The starting design is a 125-residue nanobody that sits against the helices and adjoining loops of its target, a Ner winged helix-turn-helix DNA-binding domain-containing protein from Pseudomonadota.

Target: MRQHQRIKASLQLRGTSLSAIARQLEVRASTVTTVSQGLRRSERIESAIAGALGLAPRDLWPERYQQRTEGEAPQ

Starting design: QVQLVESGGGLVQAGGSLRLSCAASGFLLSVFNAAWFRRAPGKEREFVAAITGVRGNTYYADSVKGRFTISRDHAKNTVSLQMNSLRPEDTAVYYCAAVLFLGGSVSSPSSYQYWGQGTRVTVSA

Backbone model:
């Protein structure tokens, strides 16, 4: 929920929106919102949201894209 | 940091063929507008080809039309450039580029946000 609000704010600062991403992908705006909220998974939509922010999906949703690492330090 | 990585460059004789590939880790490249640019020694970076939109519309520089083909492979998460009938003037470092929203010209380097390091193609006479 907090990440979704950060995503929306960051997109607005860049002059775009979840709705613009939906139009670009030819998908429903509600589907993009649901993915941004973490309520639905879509690699396609997640890549587009991250790409609009100049990031990779793992930068926005680390728990979804992280591989197990031996001996990882907390951070 | 998203990284695009080009491969497939090398040395080839005029009239030959090469296939360049651009891969991404960490996102689906196929949702992006993608392009190939090249930089010949002593020259500015020039547009080669682009593939855009969900439908995959393609664009080519006049100097490569009919010889080069850009394509996507969703299963491999790659964008490729098939280069046929190569000429010495095709000698350059070839760069893959990508952007989600194409706000400017398809042929302008400033339209693209993600770039690879390049792969060298040398075409000998």

Structures and binding outcomes alike are computed rather than measured, each verdict reflecting how a structure predictor rates the interface. Numbering is sequential along each chain, with no antibody scheme.

All three of the binder's recognition loops reach the target. In CDR1, Phe27, Leu28, Val31 and Phe32 lie along the target helix bearing Arg44, Ser47, Ala48 and Gly51. In CDR2, Val54 and Arg55 meet the target around Glu26. CDR3 places Leu100 and Phe101 beside the target's Gln24, and Tyr114 near its Gly51 and Leu55. From the framework, Val2 touches the target's Ala56.

Each variant is made from, and compared with, the best design so far, called the reference. All replacements are in the binder.

## Variant 1: Leu28 and Leu100

Asparagine in place of Leu28, with tryptophan in place of Leu100, gives a far poorer predicted binder. Both leucines combine side-chain contact with a backbone hydrogen bond, Leu28 to the target's Ser47 and Leu100 to its Gln24. The variant cannot be placed reliably on the target. Added polarity in CDR1 or added bulk in CDR3 could be responsible.

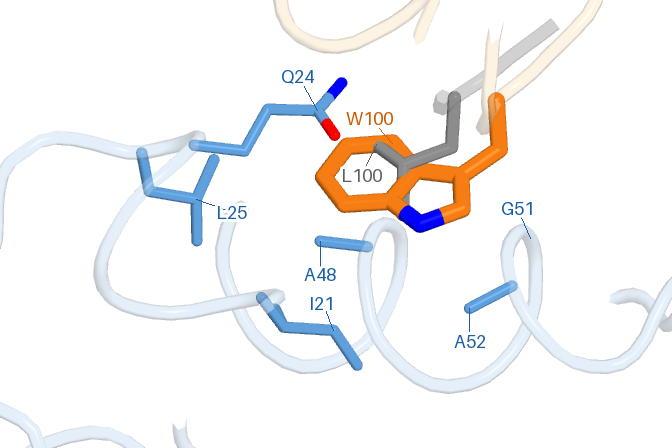
Tryptophan (orange) in place of Leu100 (gray), with target residues including Gln24, Ala48 and Ala52 in blue. Each close-up shows one of several predicted models, with close polar atoms joined by dashes; some don't hold up in repeat predictions, and the text doesn't count them.

## Variant 2: Arg55

With tyrosine in place of Arg55, the design is a much poorer predicted binder. The arginine forms a salt bridge from CDR2 to Glu26 in a target loop. Tyrosine has no positive charge to offer that carboxylate, which may be why the modelled complex becomes uncertain.

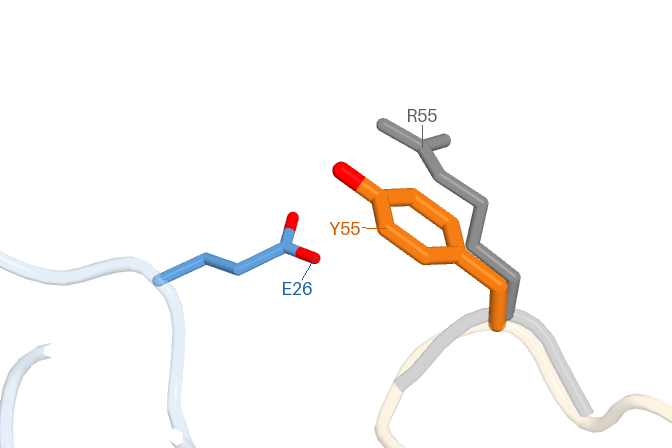
Tyrosine in place of Arg55, overlaid on the reference pose, with the target's Glu26.

## Variant 3: Phe27 and Tyr114

Isoleucine in place of Phe27 and leucine in place of Tyr114 together make a far poorer predicted binder. Phe27 rests on the target's Ser47 and Pro57, while Tyr114 hydrogen-bonds to the target backbone at Gly51 and Leu55. The new side chains are hydrophobic but lack rings, and leucine's cannot hydrogen-bond. No dependable pose emerges to help apportion the loss.

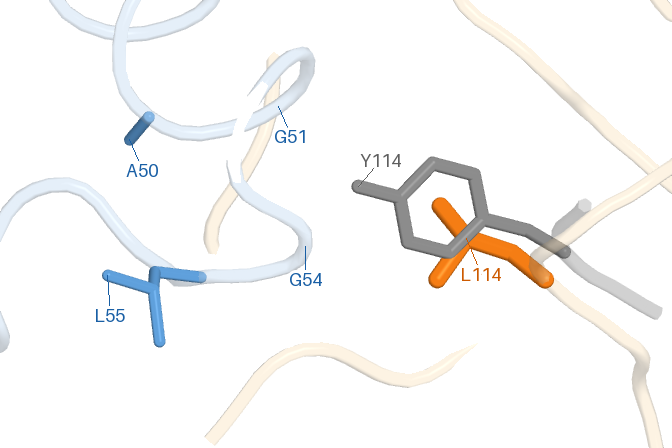
Leucine in place of Tyr114, with the target's Ala50, Gly51, Gly54 and Leu55.

## Variant 4: Val54 and Ser108

This variant has glycine in place of Val54 and glutamate in place of Ser108, and is a much poorer predicted binder. Val54 lies against the target's Leu25 and Glu26, whereas Ser108 in CDR3 has no consistent partner. The variant's position is unresolved. Glycine removes a contacting side chain and may loosen CDR2, but an effect of the new charge cannot be excluded.

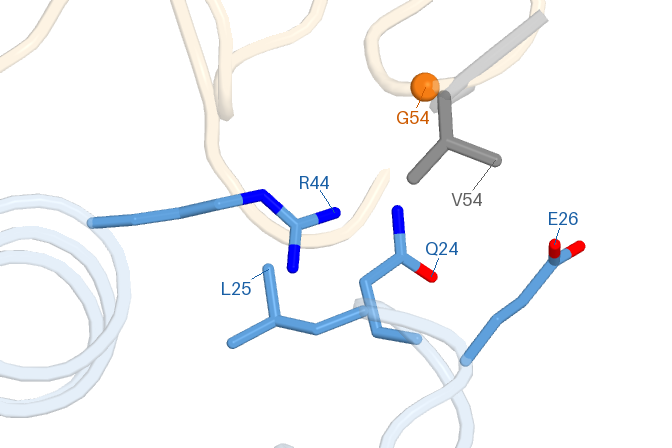
Glycine in place of Val54, with the target's Gln24, Leu25, Glu26 and Arg44.

## Variant 5: Val31

Tryptophan in place of Val31 yields a far poorer predicted binder. The valine nestles between Leu25 on one target helix and Arg44, Ser47 and Ala48 on another. With tryptophan there is no convincing fit, probably because its double ring needs more room than this site allows.

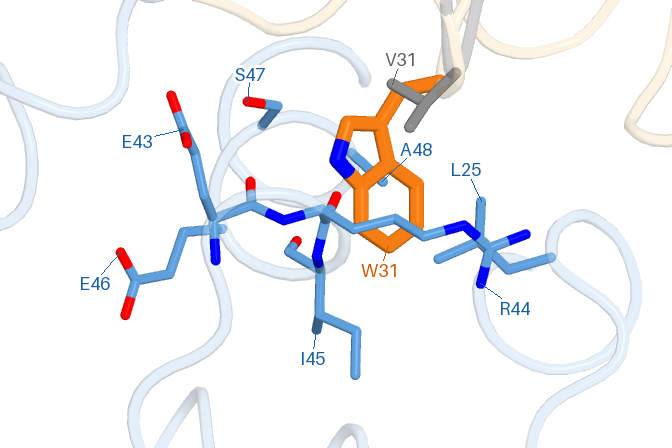
Tryptophan in place of Val31, overlaid on the reference pose, with the target's Leu25, Arg44, Ser47 and Ala48.

## Variant 6: Phe27

Putting methionine in place of Phe27 makes a poorer predicted binder. Where the ring lies against the target's Ser47 and Pro57, methionine only grazes Ser47. Aromatic faces often sit well on proline, and a flexible chain seems an incomplete substitute despite being hydrophobic too.

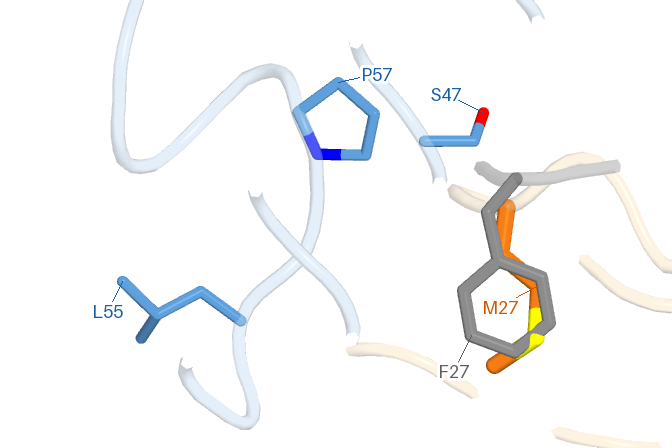
Methionine in place of Phe27, with the target's Ser47, Leu55 and Pro57.

## Variant 7: Val31

With glutamine in place of Val31, the nanobody is a much poorer predicted binder. Valine's fit beside the target's Leu25 and Ala48 gives way to an uncertain arrangement of the two proteins. Glutamine is longer, and its amide needs hydrogen-bond partners that this recess may not supply.

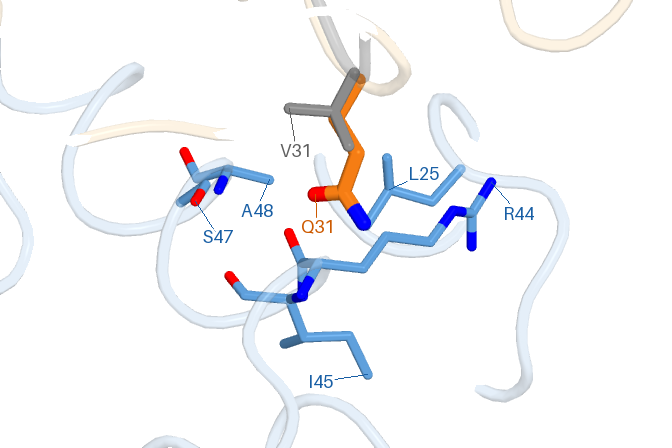
Glutamine in place of Val31, overlaid on the reference pose, with the target's Leu25, Arg44 and Ala48.

## Variant 8: Phe101

Methionine in place of Phe101 produces a poorer predicted binder. This CDR3 ring covers the target's Thr16 and the helical residues Ala20, Ile21 and Gln24. The variant is not placed firmly enough to read its contacts, but a narrow chain plausibly covers this broad patch less well.

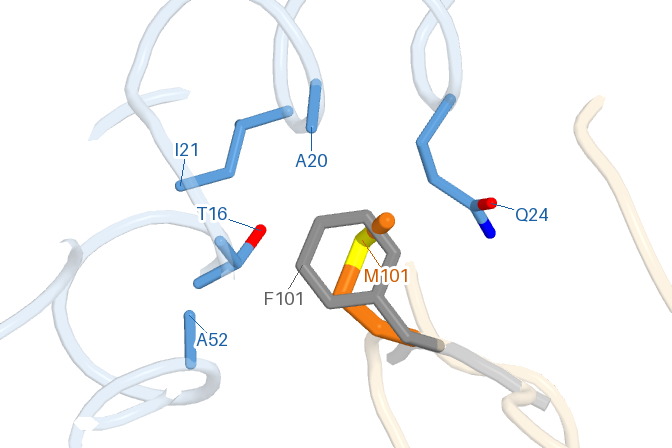
Methionine in place of Phe101, with the target's Thr16, Ala20, Ile21 and Gln24.

## Variant 9: Phe101

Serine in place of Phe101 makes a far poorer predicted binder, again without a trustworthy pose. Small and polar, serine has little to offer the target's Ala20 and Ile21. The loss is larger than with methionine, suggesting that nonpolar surface matters here. The starting design is still the reference.

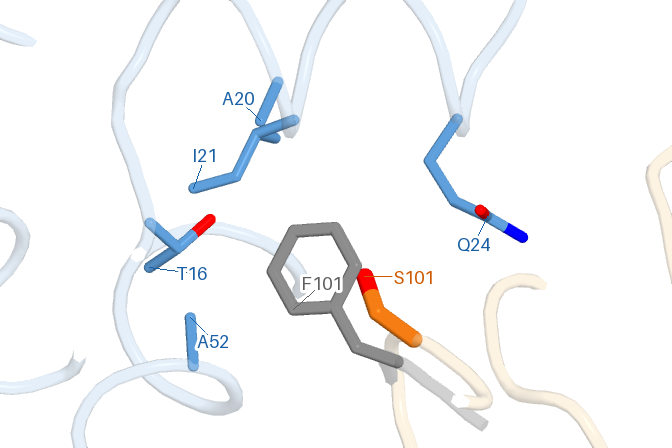
Serine in place of Phe101, with the target's Thr16, Ala20, Ile21 and Gln24.

## Variant 10: Val31

The design with aspartate in place of Val31 is a much poorer predicted binder. It has no well-defined position on the target. Aspartate is close to valine in size, so the likelier difficulty is the cost of stripping water from a charge beside the target's Leu25 and Ala48. The nearby target Arg44 apparently does not compensate.

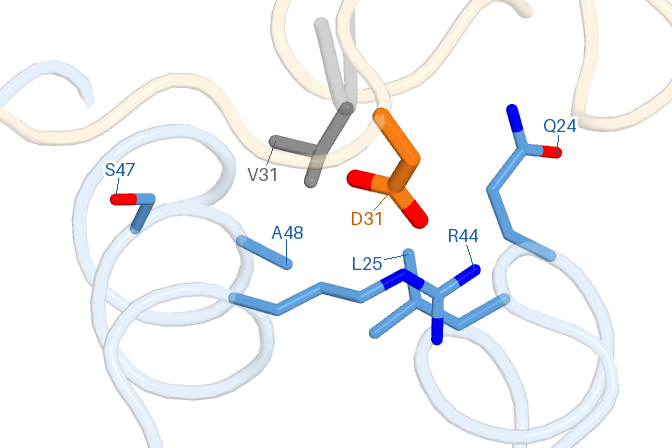
Aspartate in place of Val31, overlaid on the reference pose, with the target's Leu25, Arg44 and Ala48.

## Variant 11: Gly53 and Gly103

Proline in place of Gly53, with arginine in place of Gly103, gives a better predicted binder. Neither glycine holds a lasting contact. Now Pro53 in CDR2 brushes the target's Gln24, and Arg103 in CDR3 just reaches its Arg14, Gly15 and Thr16. Such light contacts explain little, though replacing flexible glycines may also steady the loops. Neither replacement can be credited alone, and both pass into the new reference.

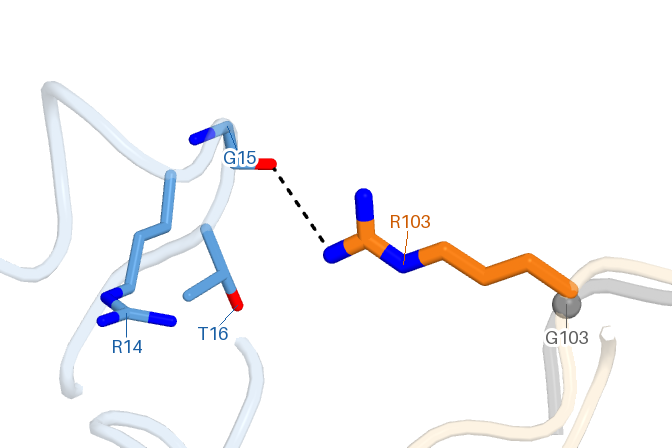
Arginine in place of Gly103, with the target's Arg14, Gly15 and Thr16.

## Variant 12: Phe101 and Tyr114

Tyrosine in place of Phe101 and histidine in place of Tyr114 make a far poorer predicted binder. Tyr101 gains a hydrogen bond to the target's Thr16 and still touches Gln24, but gives up Ala20 and Ile21. His114 loses the bond to the target's Gly51 backbone and keeps no regular contact. Elsewhere, the binder's Phe27 comes away from the target's Ser47. Even conservative-looking replacements can apparently cost more than a new hydrogen bond repays.

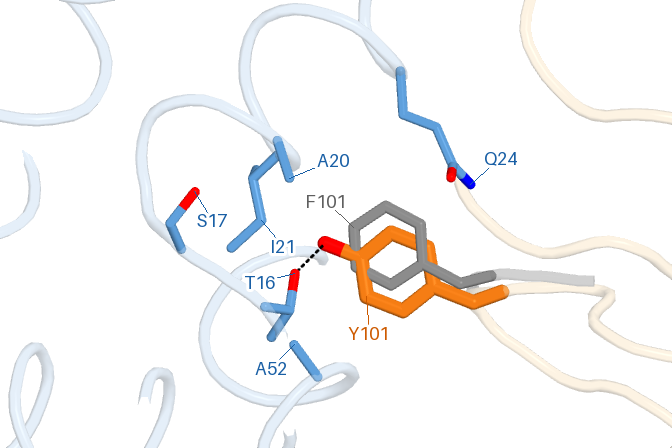
Tyrosine in place of Phe101, with the target's Thr16, Ala20, Ile21 and Gln24.

## Variant 13: Val31

With tyrosine in place of Val31, the result is a much poorer predicted binder. In the reference, valine still sits among the target's Leu25, Arg44, Ser47 and Ala48, while the variant finds no clear seat. As with tryptophan, crowding is a reasonable inference.

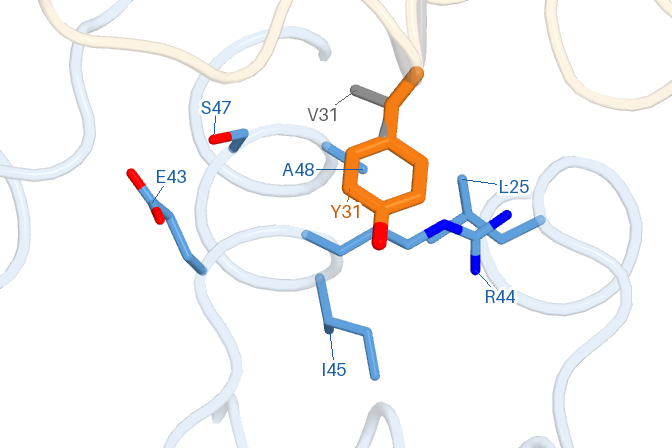
Tyrosine in place of Val31, overlaid on the reference pose, with the target's Leu25, Arg44, Ser47 and Ala48.

## Variant 14: Val31 and Arg103

Combining glutamine in place of Val31 with asparagine in place of Arg103 yields a far poorer predicted binder. Valine's fit between the helices and arginine's light touch near the target's Gly15 give way to an unreliable model. Glutamine alone causes a large loss in variant 7, so it may suffice here, leaving asparagine's effect unknown.

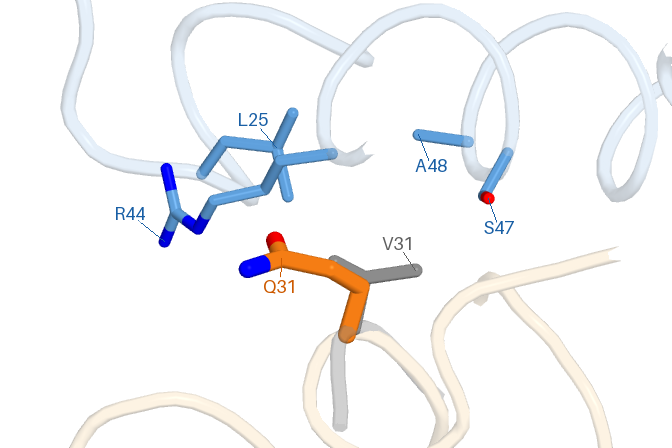
Glutamine in place of Val31, overlaid on the reference pose, with the target's Leu25, Arg44, Ser47 and Ala48.

## Variant 15: Leu100 and Phe101

Here asparagine in place of Leu100 accompanies tryptophan in place of Phe101, and the design is a much poorer predicted binder. The original pair covers nonpolar target residues including Ala20, Ile21, Ala48 and Ala52. The new pair's contacts cannot be assigned with confidence. An amide against the alanines, an oversized ring, or both could spoil the fit.

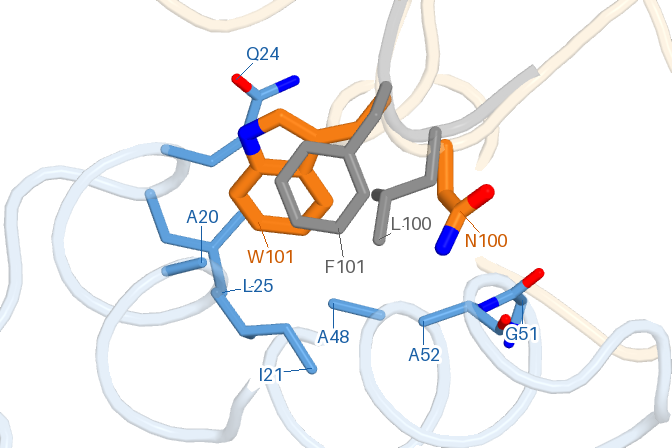
Asparagine in place of Leu100 and tryptophan in place of Phe101, overlaid on the reference pose, with the target's Ile21, Gln24, Ala48 and Ala52.

## Variant 16: Val31 and Arg55

Tyrosine in place of both Val31 and Arg55 gives a far poorer predicted binder. It removes the small side chain beside the target's Leu25 and the charge paired with its Glu26, and no settled pose results. Each replacement fares badly alone, and there is no sign that either rescues the other.

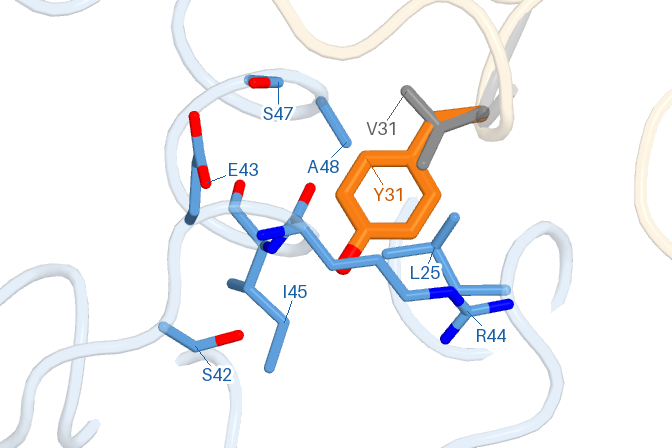
Tyrosine in place of Val31, overlaid on the reference pose, with the target's Leu25, Glu43, Arg44 and Ala48.

## Variant 17: Gly26 and Gln113

With leucine in place of Gly26 and tyrosine in place of Gln113, the design is a better predicted binder. Gly26 in CDR1 only skims the target's Ala56 and Pro57, whereas leucine rests against Ala56 and Arg58. In CDR3, glutamine's faint contact with the target's Gly51 and Gly54 becomes a firmer one between tyrosine and Gly54. Fuller coverage of this target loop probably helps, though the two contributions cannot be separated. Both replacements join the reference.

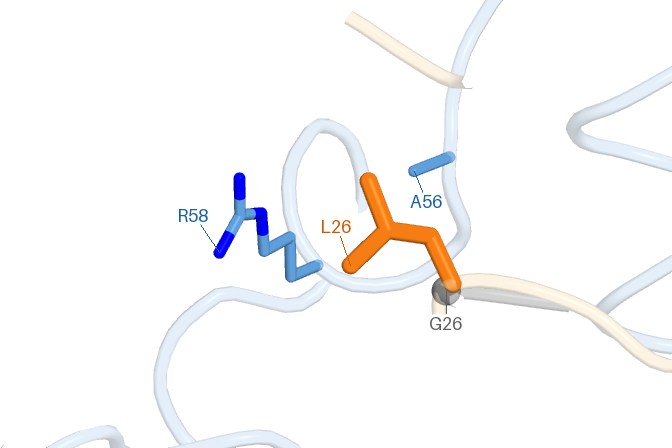
Leucine in place of Gly26, with the target's Ala56 and Arg58.

## Variant 18: Arg103 and Tyr113

Proline in place of Arg103, together with aspartate in place of Tyr113, makes a poorer predicted binder. Arginine's glancing contact with the target's Arg14, Gly15 and Thr16 disappears, as does tyrosine's contact with its Gly54. Neither new residue stays in touch with the target, perhaps because both are shorter. The reference keeps Arg103 and Tyr113.

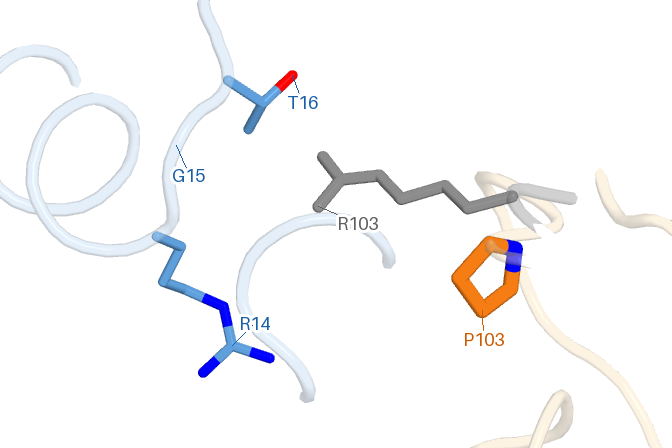
Proline in place of Arg103, with the target's Arg14, Gly15 and Thr16.

## Variant 19: Leu100

Isoleucine in place of Leu100 produces a better predicted binder. It keeps the backbone hydrogen bond to the target's Gln24 and the contacts with Ala48 and Ala52, while adding Gly51. The binder's Pro53 also settles against the target's Gln24, and its Phe101 reaches the target's Ala52. Isoleucine is the same size as leucine but branches nearer the backbone, so shape seems to account for the closer fit. The replacement is kept.

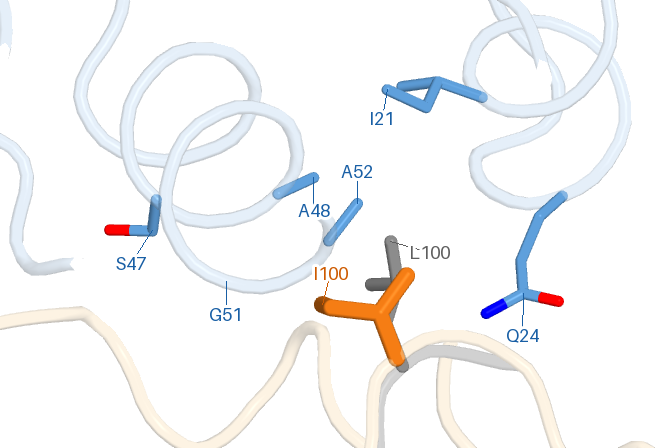
Isoleucine in place of Leu100, with the target's Gln24, Ala48, Gly51 and Ala52.

## The final design and what the target favors

Variant 19 is the best design overall and a far better predicted binder than the start. Its accumulated replacements are Leu26, Pro53, Ile100, Arg103 and Tyr113, and its interface is modelled with confidence.

Final design: QVQLVESGGGLVQAGGSLRLSCAASLFLLSVFNAAWFRRAPGKEREFVAAITPVRGNTYYADSVKGRFTISRDHAKNTVSLQMNSLRPEDTAVYYCAAVIFLRGSVSSPSSYYYWGQGTRVTVSA

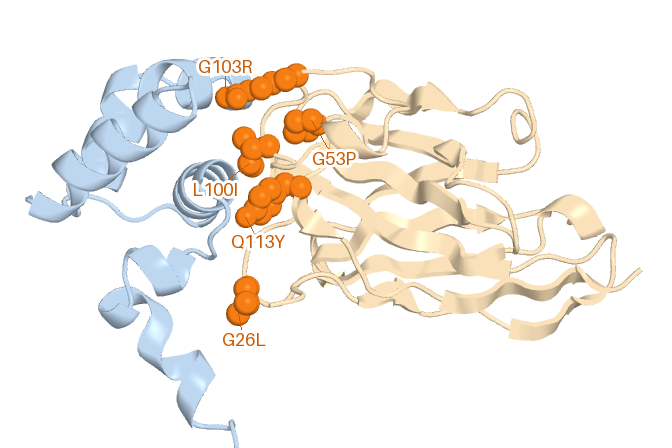
The whole final complex, with the target pale blue, the binder pale orange and the side chains that differ from the start as orange spheres.

The predictions favor closely fitted nonpolar side chains against the target's helices. Binder position 31 is best served by compact valine, and position 100 by isoleucine ahead of leucine. Phenylalanine is preferred to methionine both at 101, over the target's Ala20 and Ile21, and at 27, against its Ser47 and Pro57. The binder's Leu28, Phe32 and Val54 extend this surface, although none is tested alone.

Around that center, the favored design keeps a positive charge at 55 for the target's Glu26, and tyrosine at 114 to hydrogen-bond with the target backbone at Gly51 and Leu55. At the edges, the gains come in pairs: Leu26 with Tyr113, and Pro53 with Arg103, which in the final model hydrogen-bonds to the backbone of the target's Arg14.

The predictions argue against bulky, polar or negatively charged residues at 31, a small polar residue at 101, and trading away the salt bridge at 55. Replacing Tyr114, or putting tryptophan or asparagine at 100, also looks unfavorable, though only paired replacements support this. Overall, they favor preserving the size and chemistry of the central contacts while adding contact around the rim.